# Side-chain swaps in an antibody Fv modelled against glutaredoxin-S14

The target was the glutaredoxin domain of the chloroplastic monothiol glutaredoxin-S14 from Arabidopsis thaliana.

Target sequence: KDTLEKLVNSEKVVLFMKGTRDFPMCGFSNTVVQILKNLNVPFEDVNILENEMLRQGLKEYSNWPTFPQLYIGGEFFGGCDITLEAFKTGELQEEVEKAMCS

Starting Fv: VH: QVQLVQSGAEVKKPGASVKVSCKASGYTFTDDIINWVRQAPRQGLEWMGMISPKTDETRYAQKFKDRVTMTRDTSTSTVYMELSSLRSEDTAVYYCAREFESPTMDNVLDYWGQGTLVTVSS VL: DIVMTQTPLSLSVTPGQPASISCRSSESLSEGDLLAFLYWYLHKPGQPPQLLIYLASNRASGVPDRFSGSGSGTDFTLKISRVEAEDVGVYYCMQNLEPPATFGGGTKVEIK

Predicted complex (target, then binder):
């Protein structure tokens, strides 16, 4: 738990995903990567396929059963569906800008 | 214009290896993953694996894992697929395909090479 | 691995008549209603596969509007509103949600 809190706060935007930003292993994870790249958002990607304990811990921590999991300003923002919806409406851009200016 | 140009047809004996090249042009070579797909006579399409030209990372279909190697040369914008220990059932047309990535066209195999026929016969 | 089941195996269609091809996946390819990692290709003899539909319902550039894709979850459909002679070939669905990418068995479309 303390380790998870450190990870989600390690950067202003953290993406827990299947695969990595340059070699994604799941289309849902890759969609979030492409959104963040399109917006030129600096982010840390963390591949949960390499660490089963981290994978299970994050499900409990966020109360969200699937990946990707996007954290903005240390708070769980959403998975692929929520992130894509927010990108289309402009809400994601606002949340990221808010976190970057903190 | 995006273009993937593959090496020419090859005839091989069982037990040999084949190395097919795929030269990319018309886009930034390191931006997109390259997939390899084959089609044996009277069969459907079969995915073999993929490679990131940016990082040299690969993922292979389990069926081919012990016999296939995918590599790339960024200086020539070329990927290679080498299949070893060839069998008659490896006779097929081998395609490379670009996996295009964007928020709206994700994971798309949009441009394909012309195909390379590999014939394995004794 | 995600198994793709495609029906029918073949269609013989009178020119100008509609055609419908079904593709079913062993696992859901979508999350919600907006995004499904399902793709349709046309493979004509002597040519590489040609992309028709990406992400279940979006027509690729240059593809006529008589082609349409629909579906979500595990059930997907390609429709051709009026089949033309140039539409002859083998149609494949493909999932690329996760490796290995997998294809349906193909549907051969012919003109009768």
């Amino acid at each position: 738990k303390d380790t998870l809190e450190k990870l989600v706060n390690s950067e202003k935007v953290v993406l827990f995903m299947k695969g990595t930003r340059d070699f994604p292993m799941c289309g849902f994870s890759n969609t979030v990567v492409q959104i963040l790249k399109n917006l030129n958002v600096p982010f840390e990607d963390v591949n949960i396929l390499e660490n089963e304990m981290l994978r299970q811990g994050l499900k409990e921590y966020s109360n969200w059963p699937t990946f990707p999991q996007l954290y903005i300003g240390g708070e769980f923002f959403g998975g692929c569906d929520i992130t894509l919806e927010a990108f289309k409406t402009g809400e994601l851009q606002e949340e990221v800008e808010k976190a970057m200016c903190s | 214009q995006v273009q993937l140009v593959q090496s020419g047809a090859e005839v091989k004996k069982p037990g040999a290896s084949v190395k097919v090249s795929c030269k990319a042009s018309g886009y930034t070579f390191t931006d997109d993953i390259i997939n390899w797909v084959r089609q044996a006579p009277r069969q459907g399409l079969e995915w073999m694996g993929m490679i990131s030209p940016k990082t040299d990372e690969t993922r292979y279909a389990q069926k081919f894992k012990d016999r296939v190697t995918m590599t790339r040369d960024t200086s020539t914008s070329t990927v290679y697929m080498e299949l070893s220990s060839l069998r008659s059932e490896d006779t097929a047309v081998y395609y490379c395909a670009r996996e295009f990535e964007s928020p709206t066209m994700d994971n798309v195999l949009d441009y394909w090479g012309q195909g390379t026929l590999v014939t394995v016969s004794s | 691995d995600i198994v793709m089941t495609q029906t029918p195996l073949s269609l013989s269609v009178t020119p100008g008549q509609p055609a419908s091809i079904s593709c079913r996946s062993s696992e859901s390819l979508s999350e919600g209603d907006l995004l499904a990692f399902l793709y349709w290709y046309l493979h004509k003899p002597g040519q590489p596969p040609q992309l028709l539909i990406y992400l279940a319902s979006n027509r690729a550039s240059g593809v006529p509007d008589r082609f349409s894709g629909s579906g979500s979850g595990t059930d997907f459909t390609l429709k051709i509103s009026r089949v033309e002679a140039e539409d002859v070939g083998v149609y494949y669905c493909m999932q690329n949600l996760e490796p290995p990418a997998t294809f349906g068995g193909g549907t051969k479309v012919e003109i009768k």

The site comprised a target loop bearing D22, F23 and M25, a helical stretch from G27 to N38, and another helix carrying D81, L84 and F87. The antibody's heavy chain (HC) initially covered target D22, F23 and the region around N30 and Q34, while its light chain (LC) gathered around target F28. Numbering is sequential along each chain shown.

All structures and outcomes were computed predictions, and none was confirmed by experiment. Each step was compared with the parent sequence, meaning the best design up to that point.

## 1. LC E31Y

LC E31Y was predicted to destabilize the complex. The CDR-L1 glutamate had rested against target F28 and the similarly charged D81. Tyrosine kept these contacts, removed the charge and hydrogen-bonded to target T66. These seemingly favorable changes did not explain the result, and the swap was dropped.

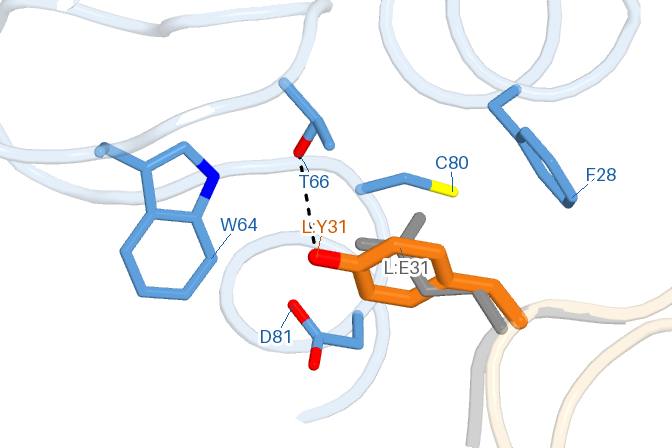
LC E31Y is shown with target F28, W64, T66, C80 and D81, with the old side chain gray, the new one orange and target residues blue. In every panel, a dashed line is a polar contact in that particular model; the text counts only contacts that most of the models share.

## 2. HC K54S

With HC K54S in place, the modelled binder fell far short of the parent sequence. The CDR-H2 lysine had formed a salt bridge with target D22. Serine made no lasting contact, and neighboring HC T55 also lost hold of that aspartate. A short, neutral side chain probably could not replace the lysine's reach and charge, and lysine was retained.

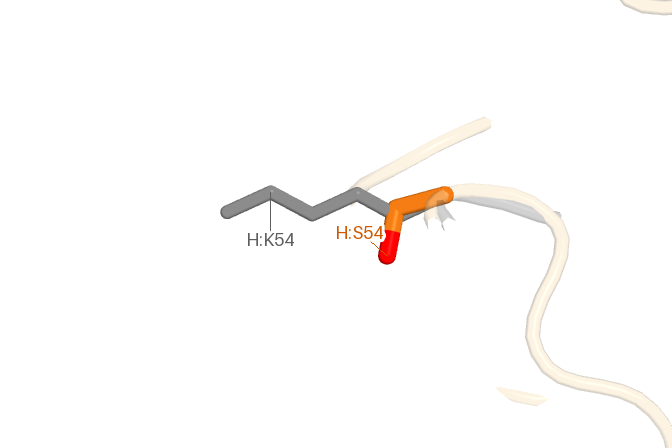
HC K54S is shown with the old binder laid onto the new pose and no target residue close enough to draw.

## 3. LC G32Y

The LC G32Y variant was a weaker predicted binder than the parent sequence. Glycine in CDR-L1 had no persistent contact, whereas tyrosine reached target D81. Elsewhere, however, HC P103 lost target Q34 and I35, and HC D106 lost its hydrogen bond to the backbone of target T31. The added bulk may have shifted how the Fv sat, and the swap was not kept.

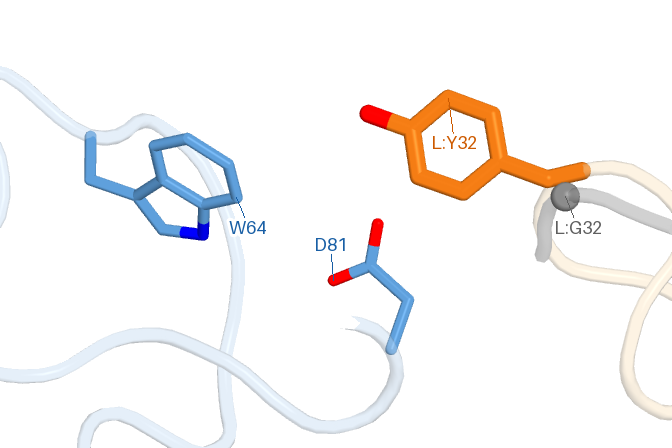
LC G32Y is shown with target W64 and D81.

## 4. HC D106Y

Relative to the parent sequence, HC D106Y improved predicted binding. The CDR-H3 aspartate had hydrogen-bonded to the side chain and backbone of target T31. Tyrosine instead lay against target T31 and Q34, while HC P103 lost contact with target Q34 and I35. Burying a carboxylate is costly, so an uncharged surface may have suited this helix better despite the lost hydrogen bonds. The variant became the parent sequence.

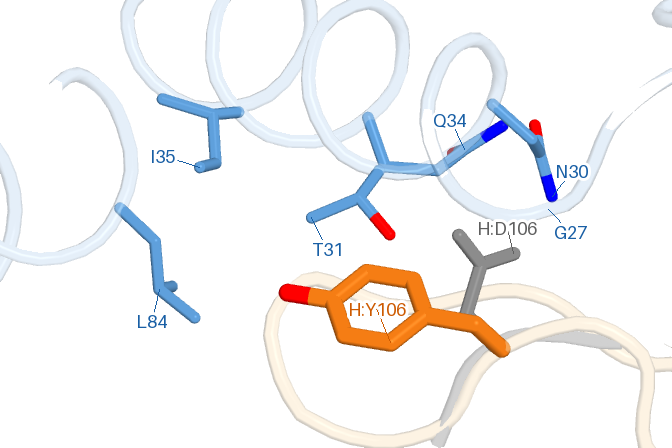
HC D106Y is shown with target G27, N30, T31, Q34, I35 and L84.

## 5. HC I33L and HC P103V

Together, HC I33L and HC P103V left the computed stability of the complex about unchanged. Leucine in CDR-H1 met target F23 as isoleucine had, and valine in CDR-H3 preserved proline's contacts with target N38 and F87. Both swaps exchanged nonpolar side chains of similar size, consistent with the result. Neither was carried forward from this step.

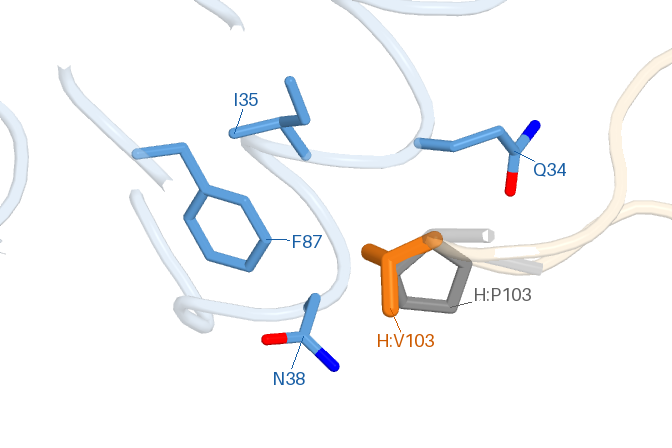
HC P103V is shown with target Q34, I35, N38 and F87.

## 6. LC S30V

With LC S30V in place, the binder was predicted to underperform the parent sequence. Serine and valine alike only grazed target F28 from CDR-L1. Adjacent LC E31 left target D81 and hydrogen-bonded to target T66, suggesting a local rearrangement, but the contacts gave no clear reason for the decline. Serine stayed.

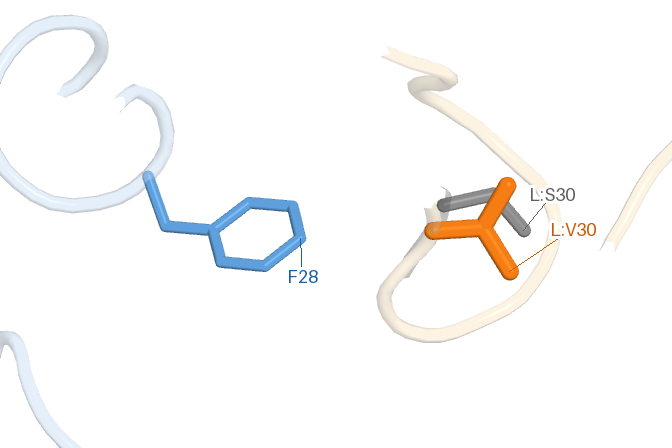
LC S30V is shown with target F28.

## 7. LC E98L

Built from the parent sequence, the LC E98L variant was predicted to bind neither more strongly nor more weakly. The CDR-L3 glutamate had only brushed target M25. Leucine touched target C26, and HC M50 and HC R59 gained contact with target M25. The extra packing brought no evident benefit, and the swap was set aside.

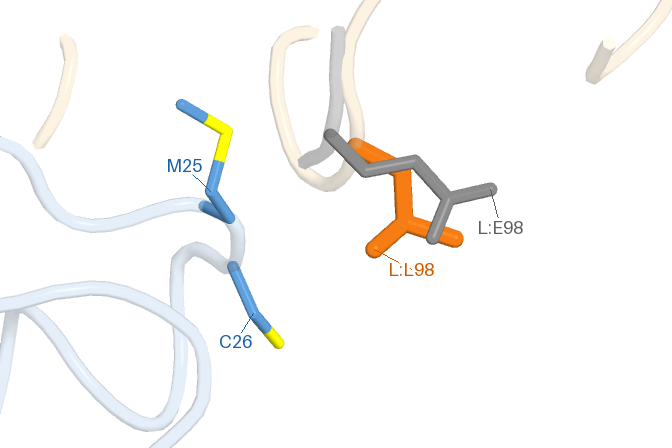
LC E98L is shown with target M25 and C26.

## 8. HC I33L and HC Y106I

Relative to the parent sequence, HC I33L with HC Y106I made a better predicted binder. Leucine again maintained contact with target F23. Isoleucine kept tyrosine's contacts with target T31 and Q34 and added N30, while HC P103 regained target Q34. A more compact hydrophobic residue may have fitted the helix better, although neither swap was tested alone. Both entered the parent sequence.

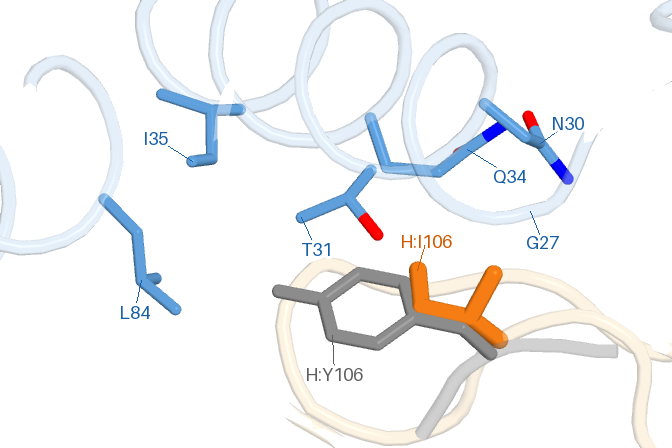
HC Y106I is shown with target G27, N30, T31, Q34, I35 and L84.

## 9. HC R59Y

HC R59Y left the modelled complex about as stable as before. The CDR-H2 arginine had leaned on target F23, and tyrosine touched both F23 and M25. Either side chain offers a flat surface to an aromatic ring, which may explain their equivalence. Arginine was retained.

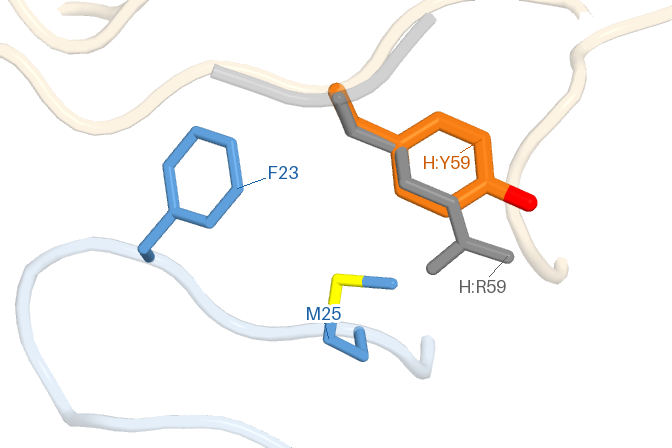
HC R59Y is shown with target F23 and M25.

## 10. HC S102V and LC S30Y

Carrying HC S102V and LC S30Y, the Fv trailed the parent sequence in predicted binding. Before and after, HC position 102 in CDR-H3 only skimmed target Q34, as LC position 30 did target F28. Nearby, LC L34 exchanged target D81 for E85. The larger side chains thus gained no firm contact of their own, but the decline could not be assigned to either. Both were dropped.

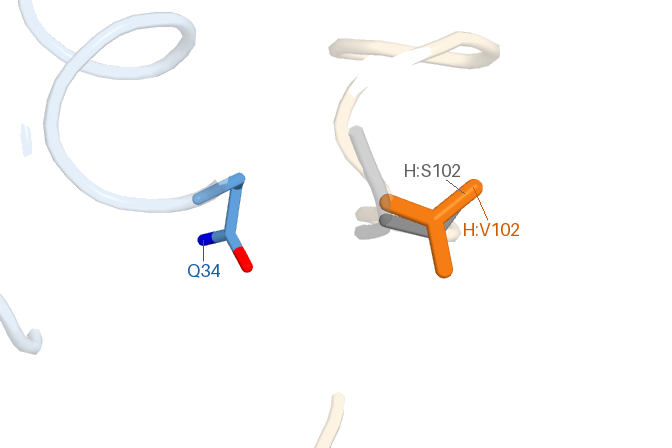
HC S102V is shown with target Q34.

## 11. LC P99I

The LC P99I variant was computed to bind more weakly than the parent sequence. Both residues contacted target M25 from CDR-L3. Elsewhere, HC R59 gained that methionine and LC L34 lost target D81. Since the direct contact survived, proline's restraint on the loop backbone may have been what mattered. Proline stayed.

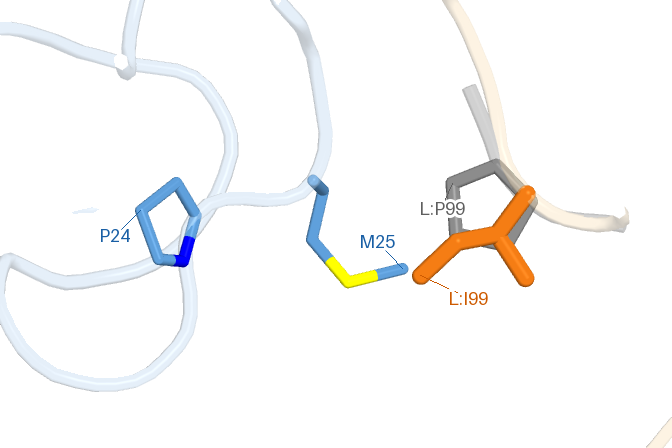
LC P99I is shown with target P24 and M25.

## 12. LC F37Y

Compared with the parent sequence, LC F37Y gave a poorer predicted binder. The CDR-L1 phenylalanine had sat against target G27 and F28. Tyrosine did likewise and added hydrogen bonds to target T31 and the G27 backbone. Those bonds may not have repaid the cost of stripping water from the hydroxyl and fitting it into the interface. The swap was rejected.

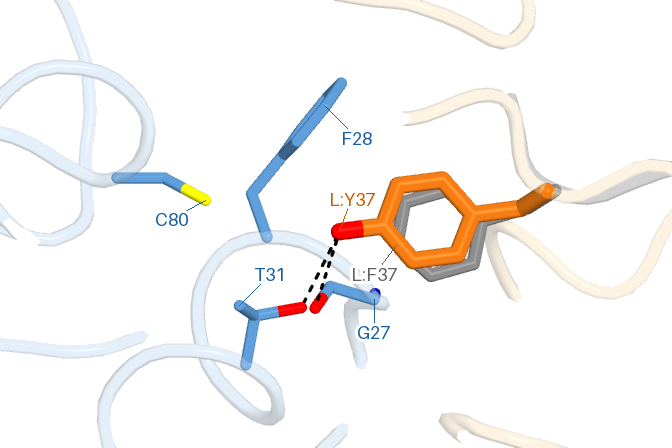
LC F37Y is shown with target G27, F28, T31 and C80.

## 13. LC L34G

LC L34G had essentially no effect on the predicted stability of the complex. The CDR-L1 leucine had touched target D81, which glycine scarcely reached. That pairing of a nonpolar side chain with an acidic one probably contributed little. The parent sequence kept leucine.

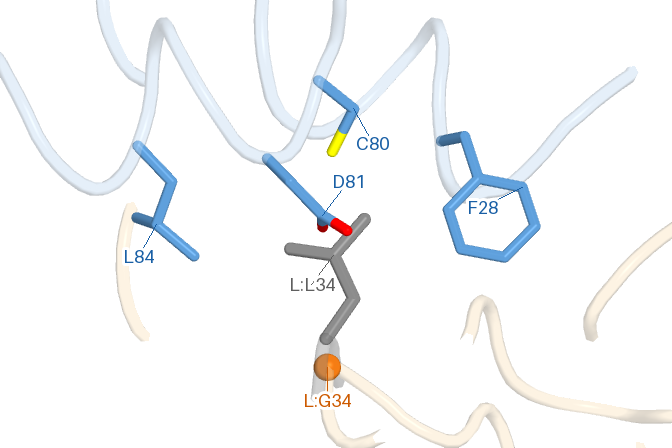
LC L34G is shown with target F28, C80, D81 and L84.

## 14. LC F37I

With LC F37I in place, the Fv was expected to bind less well than the parent sequence. Isoleucine held target F28 but lost G27, and LC L35 lost target L84, although HC I106 picked up target G27. Taken with step 12, this suggested a preference for a flat ring without a polar tip. Phenylalanine was retained.

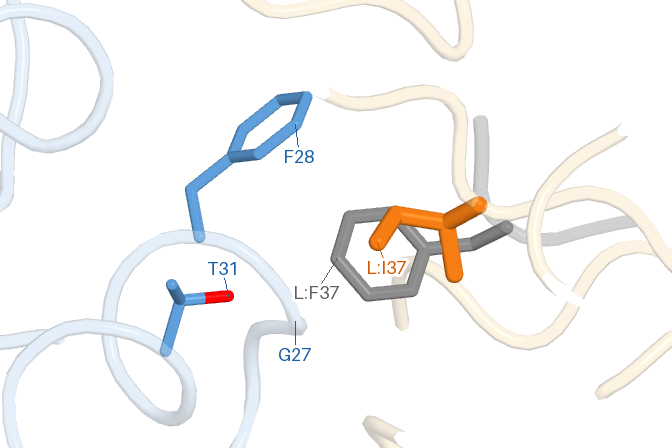
LC F37I is shown with target G27, F28 and T31.

## 15. HC E101N

The HC E101N variant, built from the parent sequence, was the stronger predicted binder. Glutamate and asparagine in CDR-H3 each hydrogen-bonded to target N30 and lay against Q34, so the contacts did not explain the gain. A neutral amide may have made the same interactions at a lower cost of desolvation. The swap was carried forward.

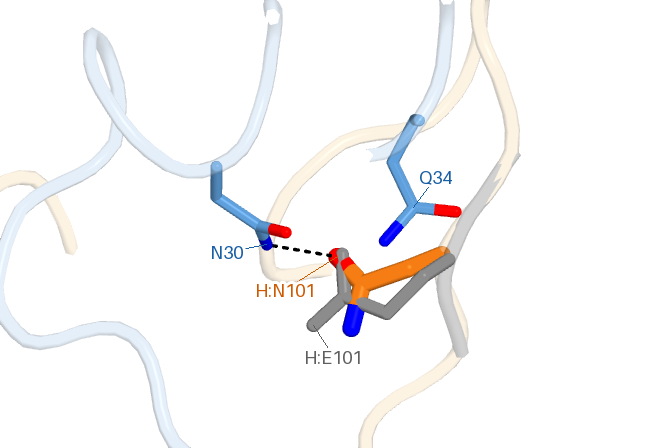
HC E101N is shown with target N30 and Q34.

## 16. HC P103V and LC E31R

Relative to the parent sequence, HC P103V with LC E31R gave a roughly equivalent predicted binder. Valine added target I35 to proline's contacts. Arginine kept target F28, left D81, touched T66 and hydrogen-bonded to the F67 backbone, but approached the positive charge of target K18. HC I106 also lost target T31. Gains and losses may have cancelled, and neither swap was kept.

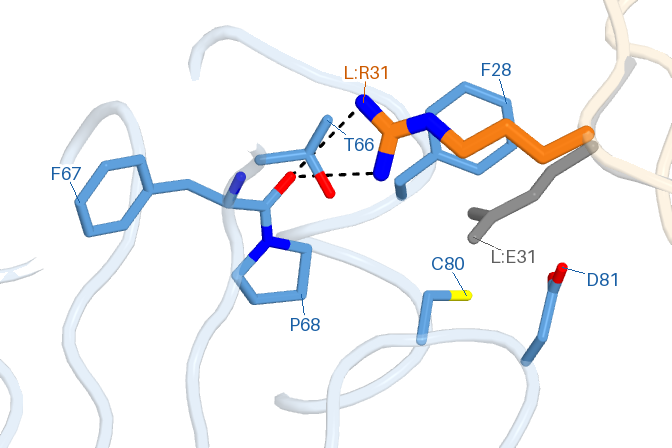
LC E31R is shown with target F28, T66, F67, P68, C80 and D81.

## The best design and the target's preferences

The best design came from step 15 and was predicted to bind far better than the start, from which it differed by HC I33L, HC E101N and HC D106I.

Final Fv: VH: QVQLVQSGAEVKKPGASVKVSCKASGYTFTDDLINWVRQAPRQGLEWMGMISPKTDETRYAQKFKDRVTMTRDTSTSTVYMELSSLRSEDTAVYYCAREFNSPTMINVLDYWGQGTLVTVSS VL: DIVMTQTPLSLSVTPGQPASISCRSSESLSEGDLLAFLYWYLHKPGQPPQLLIYLASNRASGVPDRFSGSGSGTDFTLKISRVEAEDVGVYYCMQNLEPPATFGGGTKVEIK

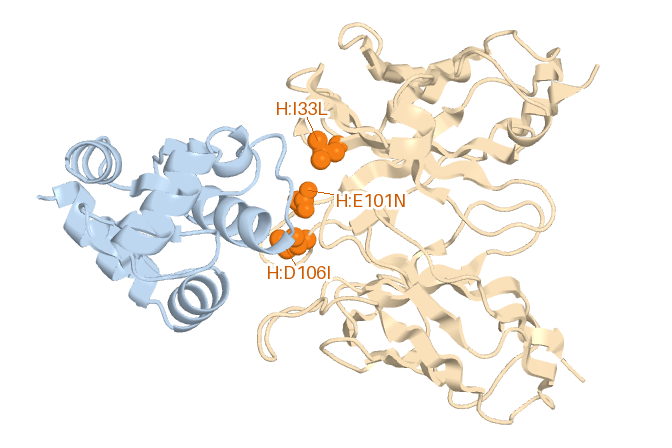
The whole final complex is shown with the target pale blue, the binder pale orange and side chains that differ from the start as orange spheres.

At the target loop, the predictions favored a long, positive side chain opposite D22, supplied by HC K54. Target F23 was surrounded by HC L33, M50, S52, E57 and R59, with tyrosine tolerated at HC position 59. Along the target helix from G27 to Q34, they favored uncharged residues over acidic ones: a hydrophobic side chain at HC position 106 and an amide at HC position 101, which joined HC N107 in hydrogen-bonding to target N30. In the light chain, they favored phenylalanine at position 37 against target G27 and F28, and proline at position 99 against target M25, while LC L97 supplied a backbone hydrogen bond to target G27.

The predictions argued against removing the salt bridge, enlarging LC S30 or LC G32, placing tyrosine at LC position 31, or exchanging LC F37 for tyrosine or isoleucine. Added contacts alone were a poor guide, since several variants gained packing or hydrogen bonds without any improvement in predicted binding.